Client: My target is a DUF4773 domain-containing protein from Cerambycidae: MNTGKAGQRTSSRYITFNGCRCNGLQCDCCVGIDLANSPHHEVCLIIQIIPNEVTLKGTIRLDGNDIYTGQLDPSVAPVCLPPLPSVCLAINHVDLQKRQACTKLTFVVFTLVKFPCIGQQNGQLVVEANTYV

My starting design is this minibinder: NIKELYKLYDKIPKFYEKYKAEKGDEEEYKEDMIELLIKFEDPLGDKELLKEASKKYKKILKEDDDDNYDFNKVLKVLKELIEKAEKKKKKQ

Computed backbone of the complex, before any changes:
Amino acid sequence: MNTGKAGQRTSSRYITFNGCRCNGLQCDCCVGIDLANSPHHEVCLIIQIIPNEVTLKGTIRLDGNDIYTGQLDPSVAPVCLPPLPSVCLAINHVDLQKRQACTKLTFVVFTLVKFPCIGQQNGQLVVEANTYV
Amino acid sequence: NIKELYKLYDKIPKFYEKYKAEKGDEEEYKEDMIELLIKFEDPLGDKELLKEASKKYKKILKEDDDDNYDFNKVLKVLKELIEKAEKKKKKQ
């Protein structure tokens, strides 16, 4: 099991980044969201290699419920959270040949947190040290 | 409360222009602007209007690079939100 030890962003008082963890063909990155006048929410981005497919599958899990599942490609629009419509998960970068995906969480147009990029090494997903700028 | 929305709408662009003029710390500016926008969304209190606005925010994010966007596009969306909220209140 590969547990990412990403530094917590100190610039956002509304976000707790709980890290990324990769195991084999799947990585999970989760954040806690505490906006004013809203209950606490946990959102997780789950990125998977599907055997015998060339694509990456992305799933967004909000408070334990999958609210989006789809193939990751550069054209995918940001997915906004139904209870927090101004908070969205967006793709910074996808490279399907490298099986690399870099995502971020936004509020309105402001980046709340940039997730570490998830990439492939030896047929498995790993957390990369860099975020996409 | 529509009146409070207009007060915040007047405050937000002034804060942005002050940031540009004084060249403050980017992360501090970002946190302060997020706080103002959260305060704007609270008196709006209408998730359906916020969903409509988010379609426009998503377009701004796709058309412009990352943090290099035209903030006037955001201000236009905020003004539209107030106008829609006003119309919705009158029909109720």

Where do they meet?

Consultant: The binder's second and third helices lie against the target's Phe107, Val108, Val109 and Phe110, with target Arg13, Tyr14 and Pro85 nearby. Every structure and binding outcome here comes from computation, not experiment. Each round's swaps are made in the working design, our best binder so far.

Client: How would you describe the impact of Lys30 to Ile, Ser54 to Leu and Lys62 to Gln?

Consultant: Strongly negative, most likely, with no reliable placement on the target. Lys30 originally rests on target Phe110, Ser54 hydrogen-bonds to the target's Pro85 backbone, and Lys62 has no lasting contact. Leucine cannot make that bond, which may contribute.

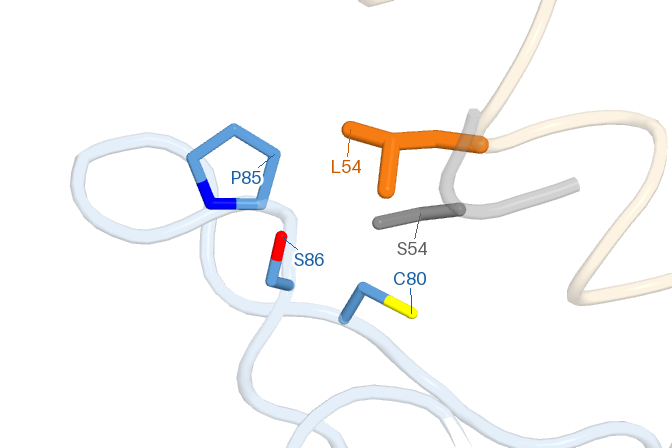
Ser54 to Leu near target Pro85 and Ser86, with the old side chain gray, the new one orange and target residues blue. Only one of the repeated predictions is pictured each time, with dashes for its possible hydrogen bonds; the text goes by what most predictions agree on, which may be fewer bonds.

Client: Is Glu27 to Met with Leu61 to Glu worth synthesizing for tighter binding?

Consultant: Probably not; predicted binding looks unchanged. Position 27 loses its salt bridge to target Arg9, while position 61 trades contact with target Thr106 and Val109 for a salt bridge to target Lys104. These may offset each other. We keep the starting design.

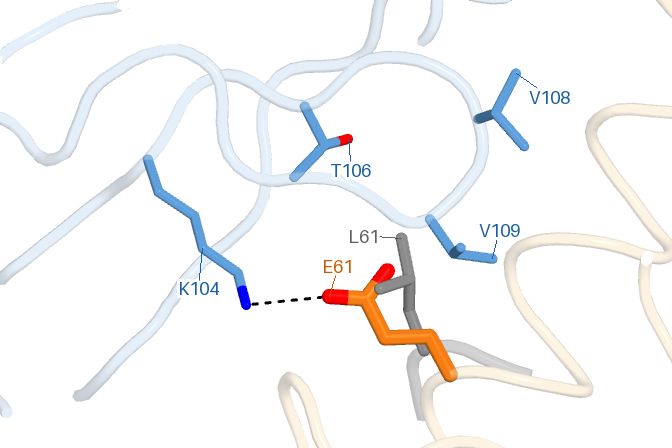
Leu61 to Glu beside target Lys104, Thr106 and Val109.

Client: Characterise the outcome of Lys30 to Arg with Asp67 to Glu.

Consultant: Improved predicted binding, so this becomes the working design. Arg30 stays against target Phe110 and adds a hydrogen bond to the target's Thr111 backbone, plausibly helped by its longer reach. Loop position 67 goes from grazing that threonine to no lasting contact. Arginine looks the likelier contributor, but the swaps come together.

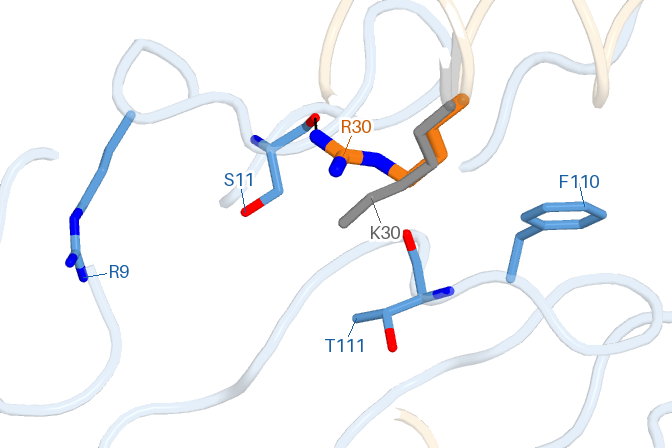
Lys30 to Arg beside target Phe110 and Thr111.

Client: What is the impact of Ile38 to Met, Glu41 to Arg and Ile60 to Leu?

Consultant: Negative, most likely. Met38 keeps target Tyr14, Leu35 and Phe107 but loses Ala36. Arg41 bonds to that alanine's backbone, abandoning target Ser86 and Phe107, and binder Asp42 releases target Asn37. Leu60's new contact with target Val109 apparently cannot compensate.

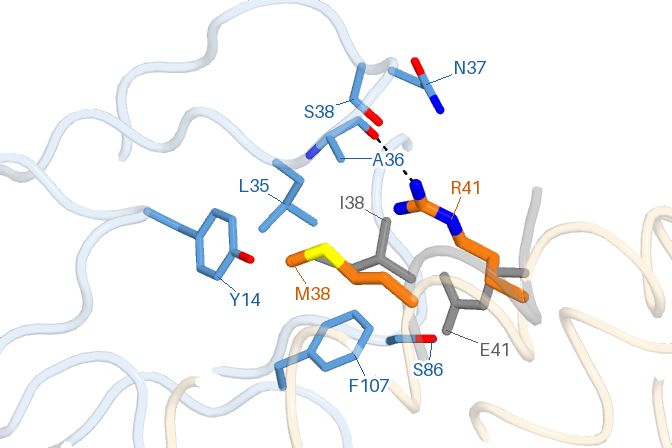
Ile38 to Met and Glu41 to Arg among target Tyr14, Ala36, Ser86 and Phe107.

Client: Is Leu37 to Asn with Asp65 to Pro worth making?

Consultant: No, it is predicted to bind far worse. Leu37 nestles among target Phe107, Val108 and Phe110; asparagine loses the valine and puts a polar amide in greasy surroundings, a plausible cost. Position 65, previously free, gains a backbone hydrogen bond to target Lys104.

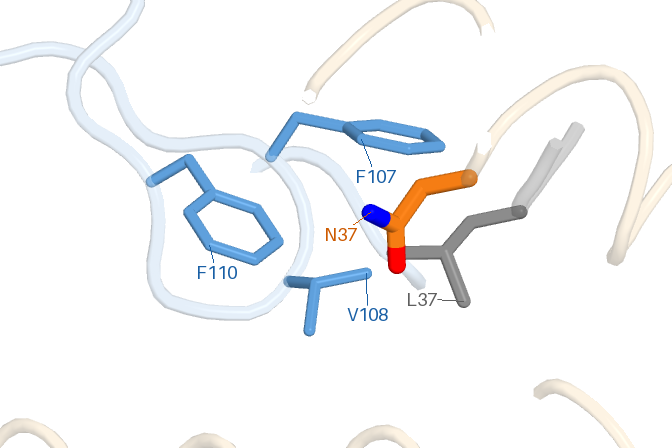
Leu37 to Asn against target Phe107, Val108 and Phe110.

Client: Characterise Asp32 to Arg, Met33 to Ala and Lys58 to Glu.

Consultant: Binding improves in the prediction, and all three enter the working design. Position 32 loses its salt bridge to target Arg13, though binder Glu28 forms one. Ala33 largely withdraws from target Phe110, which binder Tyr16 now meets. Glu58 still touches target Pro78 but loses its backbone bond and target Cys80. These trades don't clearly explain the gain.

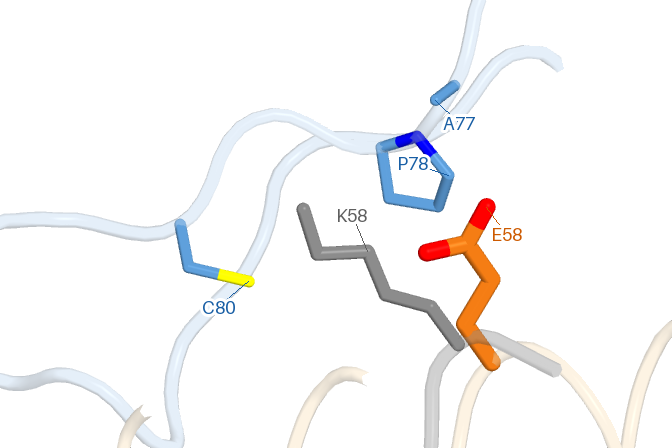
Lys58 to Glu near target Pro78 and Cys80.

Client: How do Glu28 to Trp, Ile38 to Met and Leu50 to Tyr affect binding?

Consultant: Very negatively, most likely; no dependable complex emerges. Tryptophan cannot keep Glu28's salt bridge to target Arg13. The others disturb Ile38's fit against target Tyr14, Leu35 and Phe107, and Leu50's against target Pro85, so the blame is unclear.

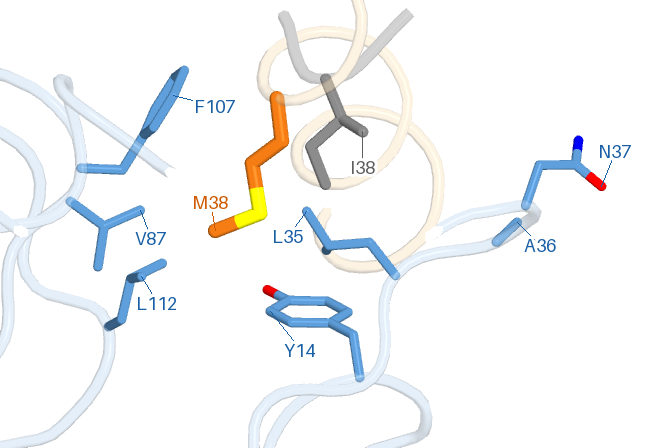
Ile38 to Met near target Tyr14, Leu35 and Phe107.

Client: Should I synthesize Tyr16 to Phe, Arg30 to Glu and Glu83 to Lys?

Consultant: No, it probably binds worse. Phe16 loses tyrosine's contact with target Phe110. Glu30 still touches that ring but drops the bond to the target's Thr111 backbone, perhaps because a carboxylate has no hydrogen to donate. Position 83 stays out of contact.

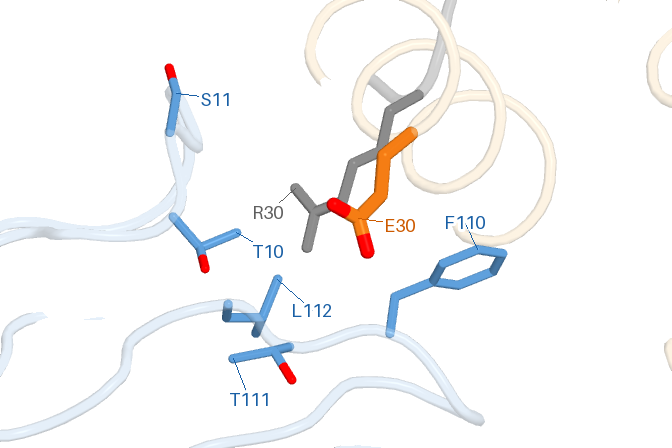
Arg30 to Glu beside target Phe110 and Thr111.

Client: Characterise the reversals Arg30 to Lys, Glu58 to Lys and Glu67 to Asp.

Consultant: Impaired binding is predicted. Lys30 keeps arginine's contacts here, so the bond to target Thr111 doesn't require arginine. Lys58 regains target Cys80 and the Pro78 backbone. However, the shorter Asp67 loses a salt bridge to target Lys114 that Glu67 makes in the working design, a possible cause.

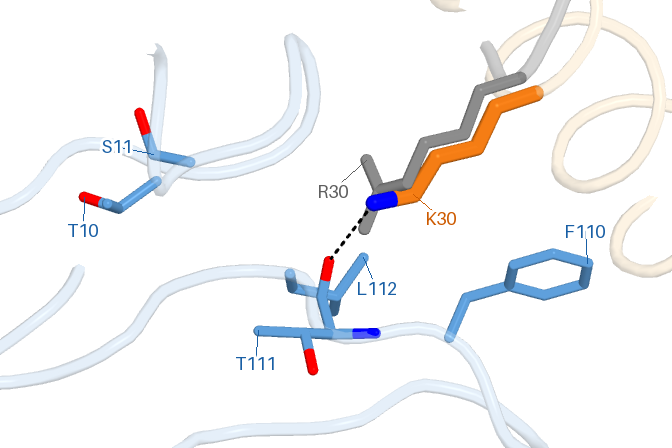
Arg30 to Lys beside target Phe110 and Thr111.

Client: What is the impact of Glu35 to Asp with Ser54 to Ala?

Consultant: Heavily negative, most likely, with no trustworthy binding arrangement. Glu35 only brushes target Tyr14, whereas Ser54 bonds to the target's Pro85 backbone. Both alanine and the earlier leucine lack serine's hydroxyl, suggesting that it matters, though neither comes alone.

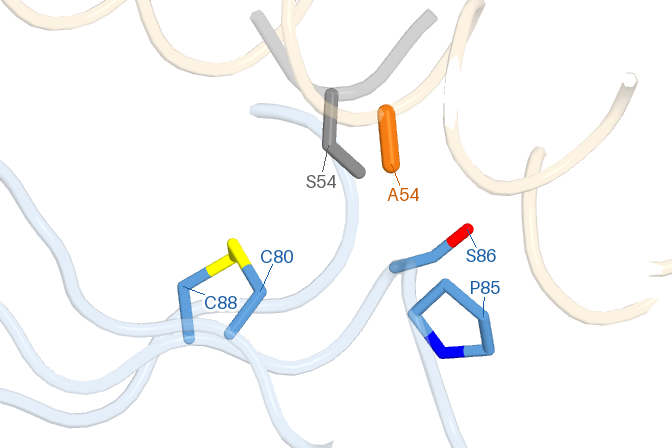
Ser54 to Ala near target Pro85 and Ser86, with the variant overlaid on the earlier design's pose.

Client: Is Glu28 to Asn, Glu41 to Leu and Leu50 to Tyr worth making?

Consultant: No, predicted binding is far worse and the placement uncertain. Asn28 lacks the charge to pair with target Arg13, Leu41 cannot hydrogen-bond to target Ser86, and Tyr50 may fit target Pro85 less well than leucine.

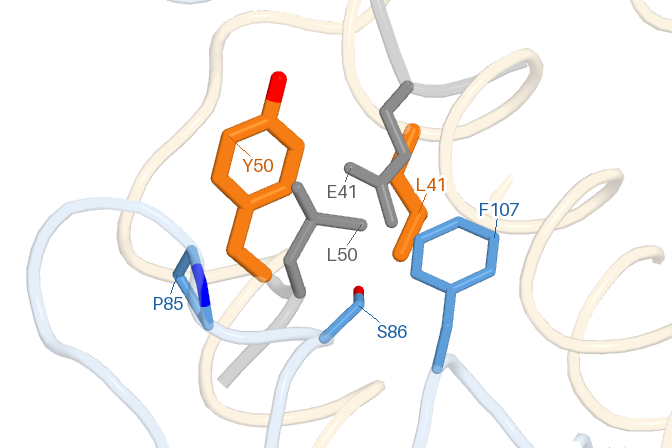
Glu41 to Leu and Leu50 to Tyr near target Pro85, Ser86 and Phe107, overlaid on the earlier design's pose.

Client: Characterise Ile34 to Met, Tyr57 to Ser and Tyr69 to Met.

Consultant: Severely impaired predicted binding, without a convincing complex. Ile34 sits among target Tyr14, Phe107 and Phe110, Tyr57 covers target Val108 and Val109, and Tyr69 also meets that last valine. Removing both rings and reshaping position 34 probably undermines the hydrophobic centre.

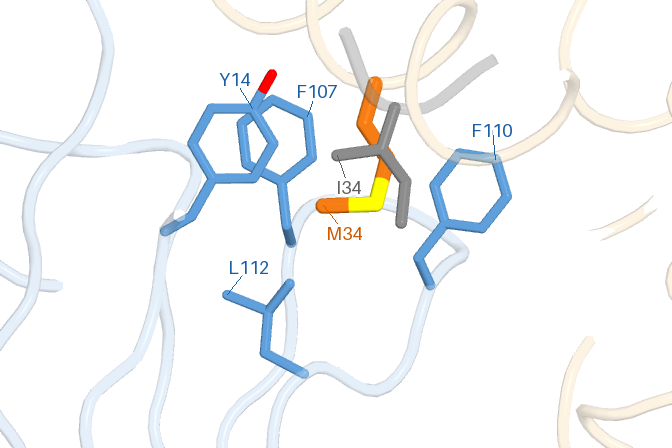
Ile34 to Met among target Tyr14, Phe107 and Phe110.

Client: How would you describe Ile38 to Val with Asp64 to Gln?

Consultant: Strongly negative, most likely, and the binder shifts. Valine, a carbon shorter, loses target Phe107 and only skims target Tyr14 and Leu35. Position 64 has no lasting contact either way, so suspicion falls on valine.

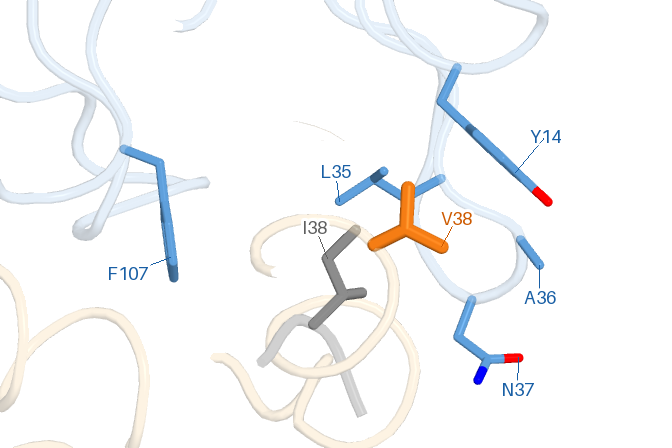
Ile38 to Val near target Tyr14, Leu35 and Phe107.

Client: Is Ile38 to Val with Asp65 to Pro worth synthesizing?

Consultant: No, it probably binds much worse. Val38 holds target Tyr14 and Phe107 but loses Leu35. Position 65 goes from free to grazing target Lys104, while binder Asp66 loses its salt bridge to that lysine, perhaps because proline constrains the loop.

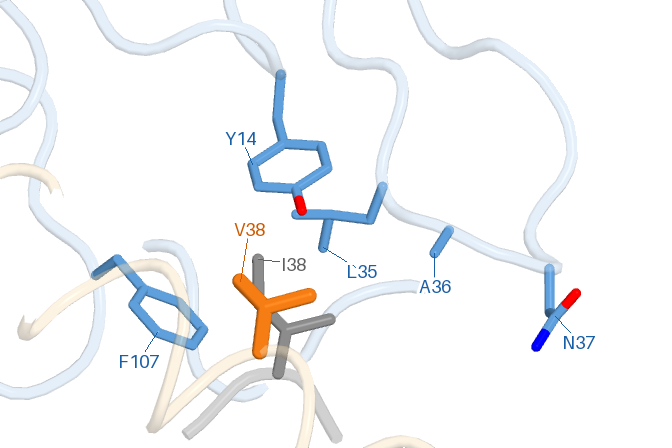
Ile38 to Val beside target Tyr14, Leu35 and Phe107.

Client: Characterise Glu27 to Leu, Glu35 to Lys and Ile38 to Val.

Consultant: Predicted binding is greatly impaired, with no credible placement. The glutamates only brush target Ser11 and Tyr14 respectively, but Lys35 may repel target Arg13. Valine again may underfill the space isoleucine occupies.

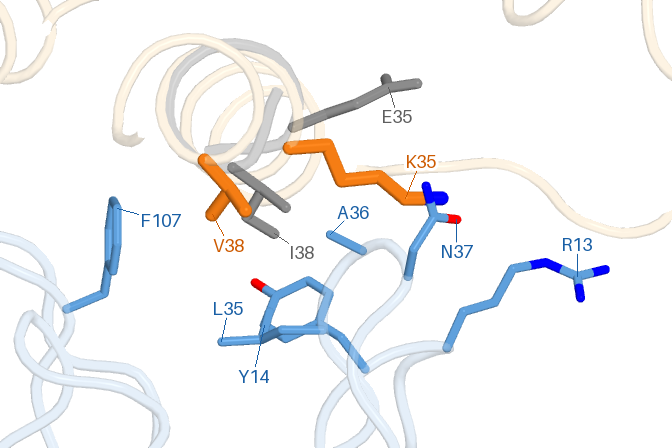
Ile38 to Val and Glu35 to Lys near target Arg13, Tyr14 and Phe107.

Client: What is the impact of Tyr19 to Glu, Ala33 to Met and Leu50 to Ser?

Consultant: Very negative, most likely. At target Phe110, position 19 loses a faint contact and Met33 restores a full one, while binder Tyr16 drops away. Ser50 still touches target Pro85, but presumably covers its nonpolar ring less well than leucine.

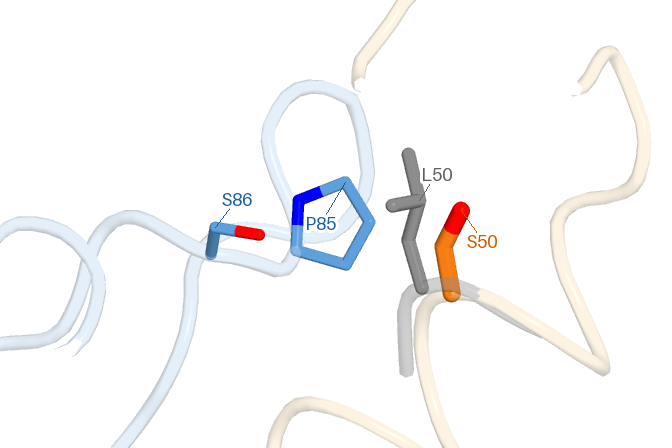
Leu50 to Ser beside target Pro85 and Ser86.

Client: Is Asp42 to Phe, Leu61 to Arg and Tyr69 to Arg worth making?

Consultant: No, expect far weaker binding and a shifted binder. Phe42 leaves target Asn37 and just reaches target Pro83. Both arginines lose contact with target Val109, whose nonpolar surface probably suits the original leucine and tyrosine better.

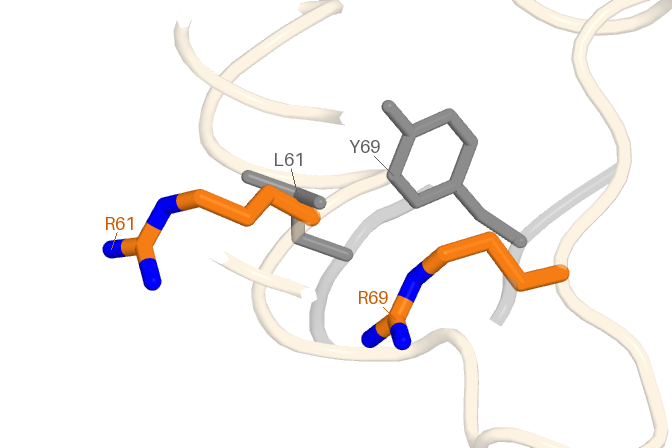
Leu61 to Arg and Tyr69 to Arg, with the old binder overlaid on the new pose and no target residue close enough to draw.

Client: Which design comes out best?

Consultant: The working design from round six, carrying Lys30 to Arg, Asp32 to Arg, Met33 to Ala, Lys58 to Glu and Asp67 to Glu. It is predicted to bind better than the start, with a confidently modelled interface: NIKELYKLYDKIPKFYEKYKAEKGDEEEYRERAIELLIKFEDPLGDKELLKEASKKYEKILKEDDDENYDFNKVLKVLKELIEKAEKKKKKQ

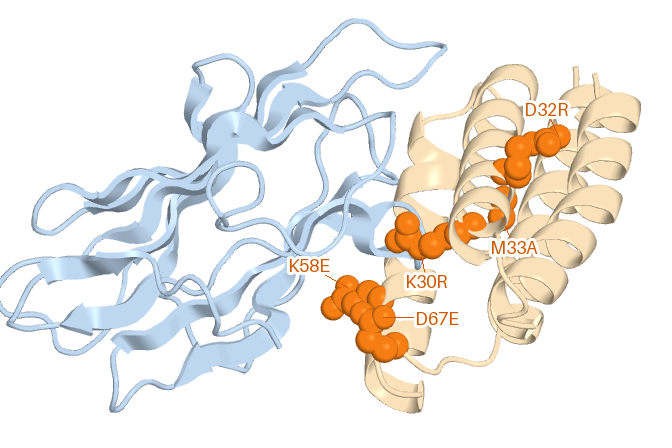
The whole final complex, with the target pale blue, the binder pale orange and side chains that differ from the start as orange spheres.

Client: What does this target want from a binder?

Consultant: The predictions favor a closely fitted hydrophobic centre. Binder Ile34, Leu37 and Ile38 cover the target's Tyr14, Phe107 and Phe110 patch, binder Tyr57, Leu61 and Tyr69 surround target Val109, and binder Leu50 meets target Pro85.

Around that centre, they favor hydrogen bonds from binder Arg30 to the target's Thr111 backbone, Glu41 to target Ser86, and Ser54 to the target's Pro85 backbone. Acidic binder residues suit the target's positive edges: Glu28 and Glu31 at Arg13, Asp66 at Lys104 and Glu67 at Lys114.

They argue against shrinking or reshaping Ile38, losing Ser54's hydroxyl, or making Leu37 or Leu50 polar, although position 61 appears to tolerate a glutamate that pairs with target Lys104. Since every round combines swaps, each single-position preference remains an inference.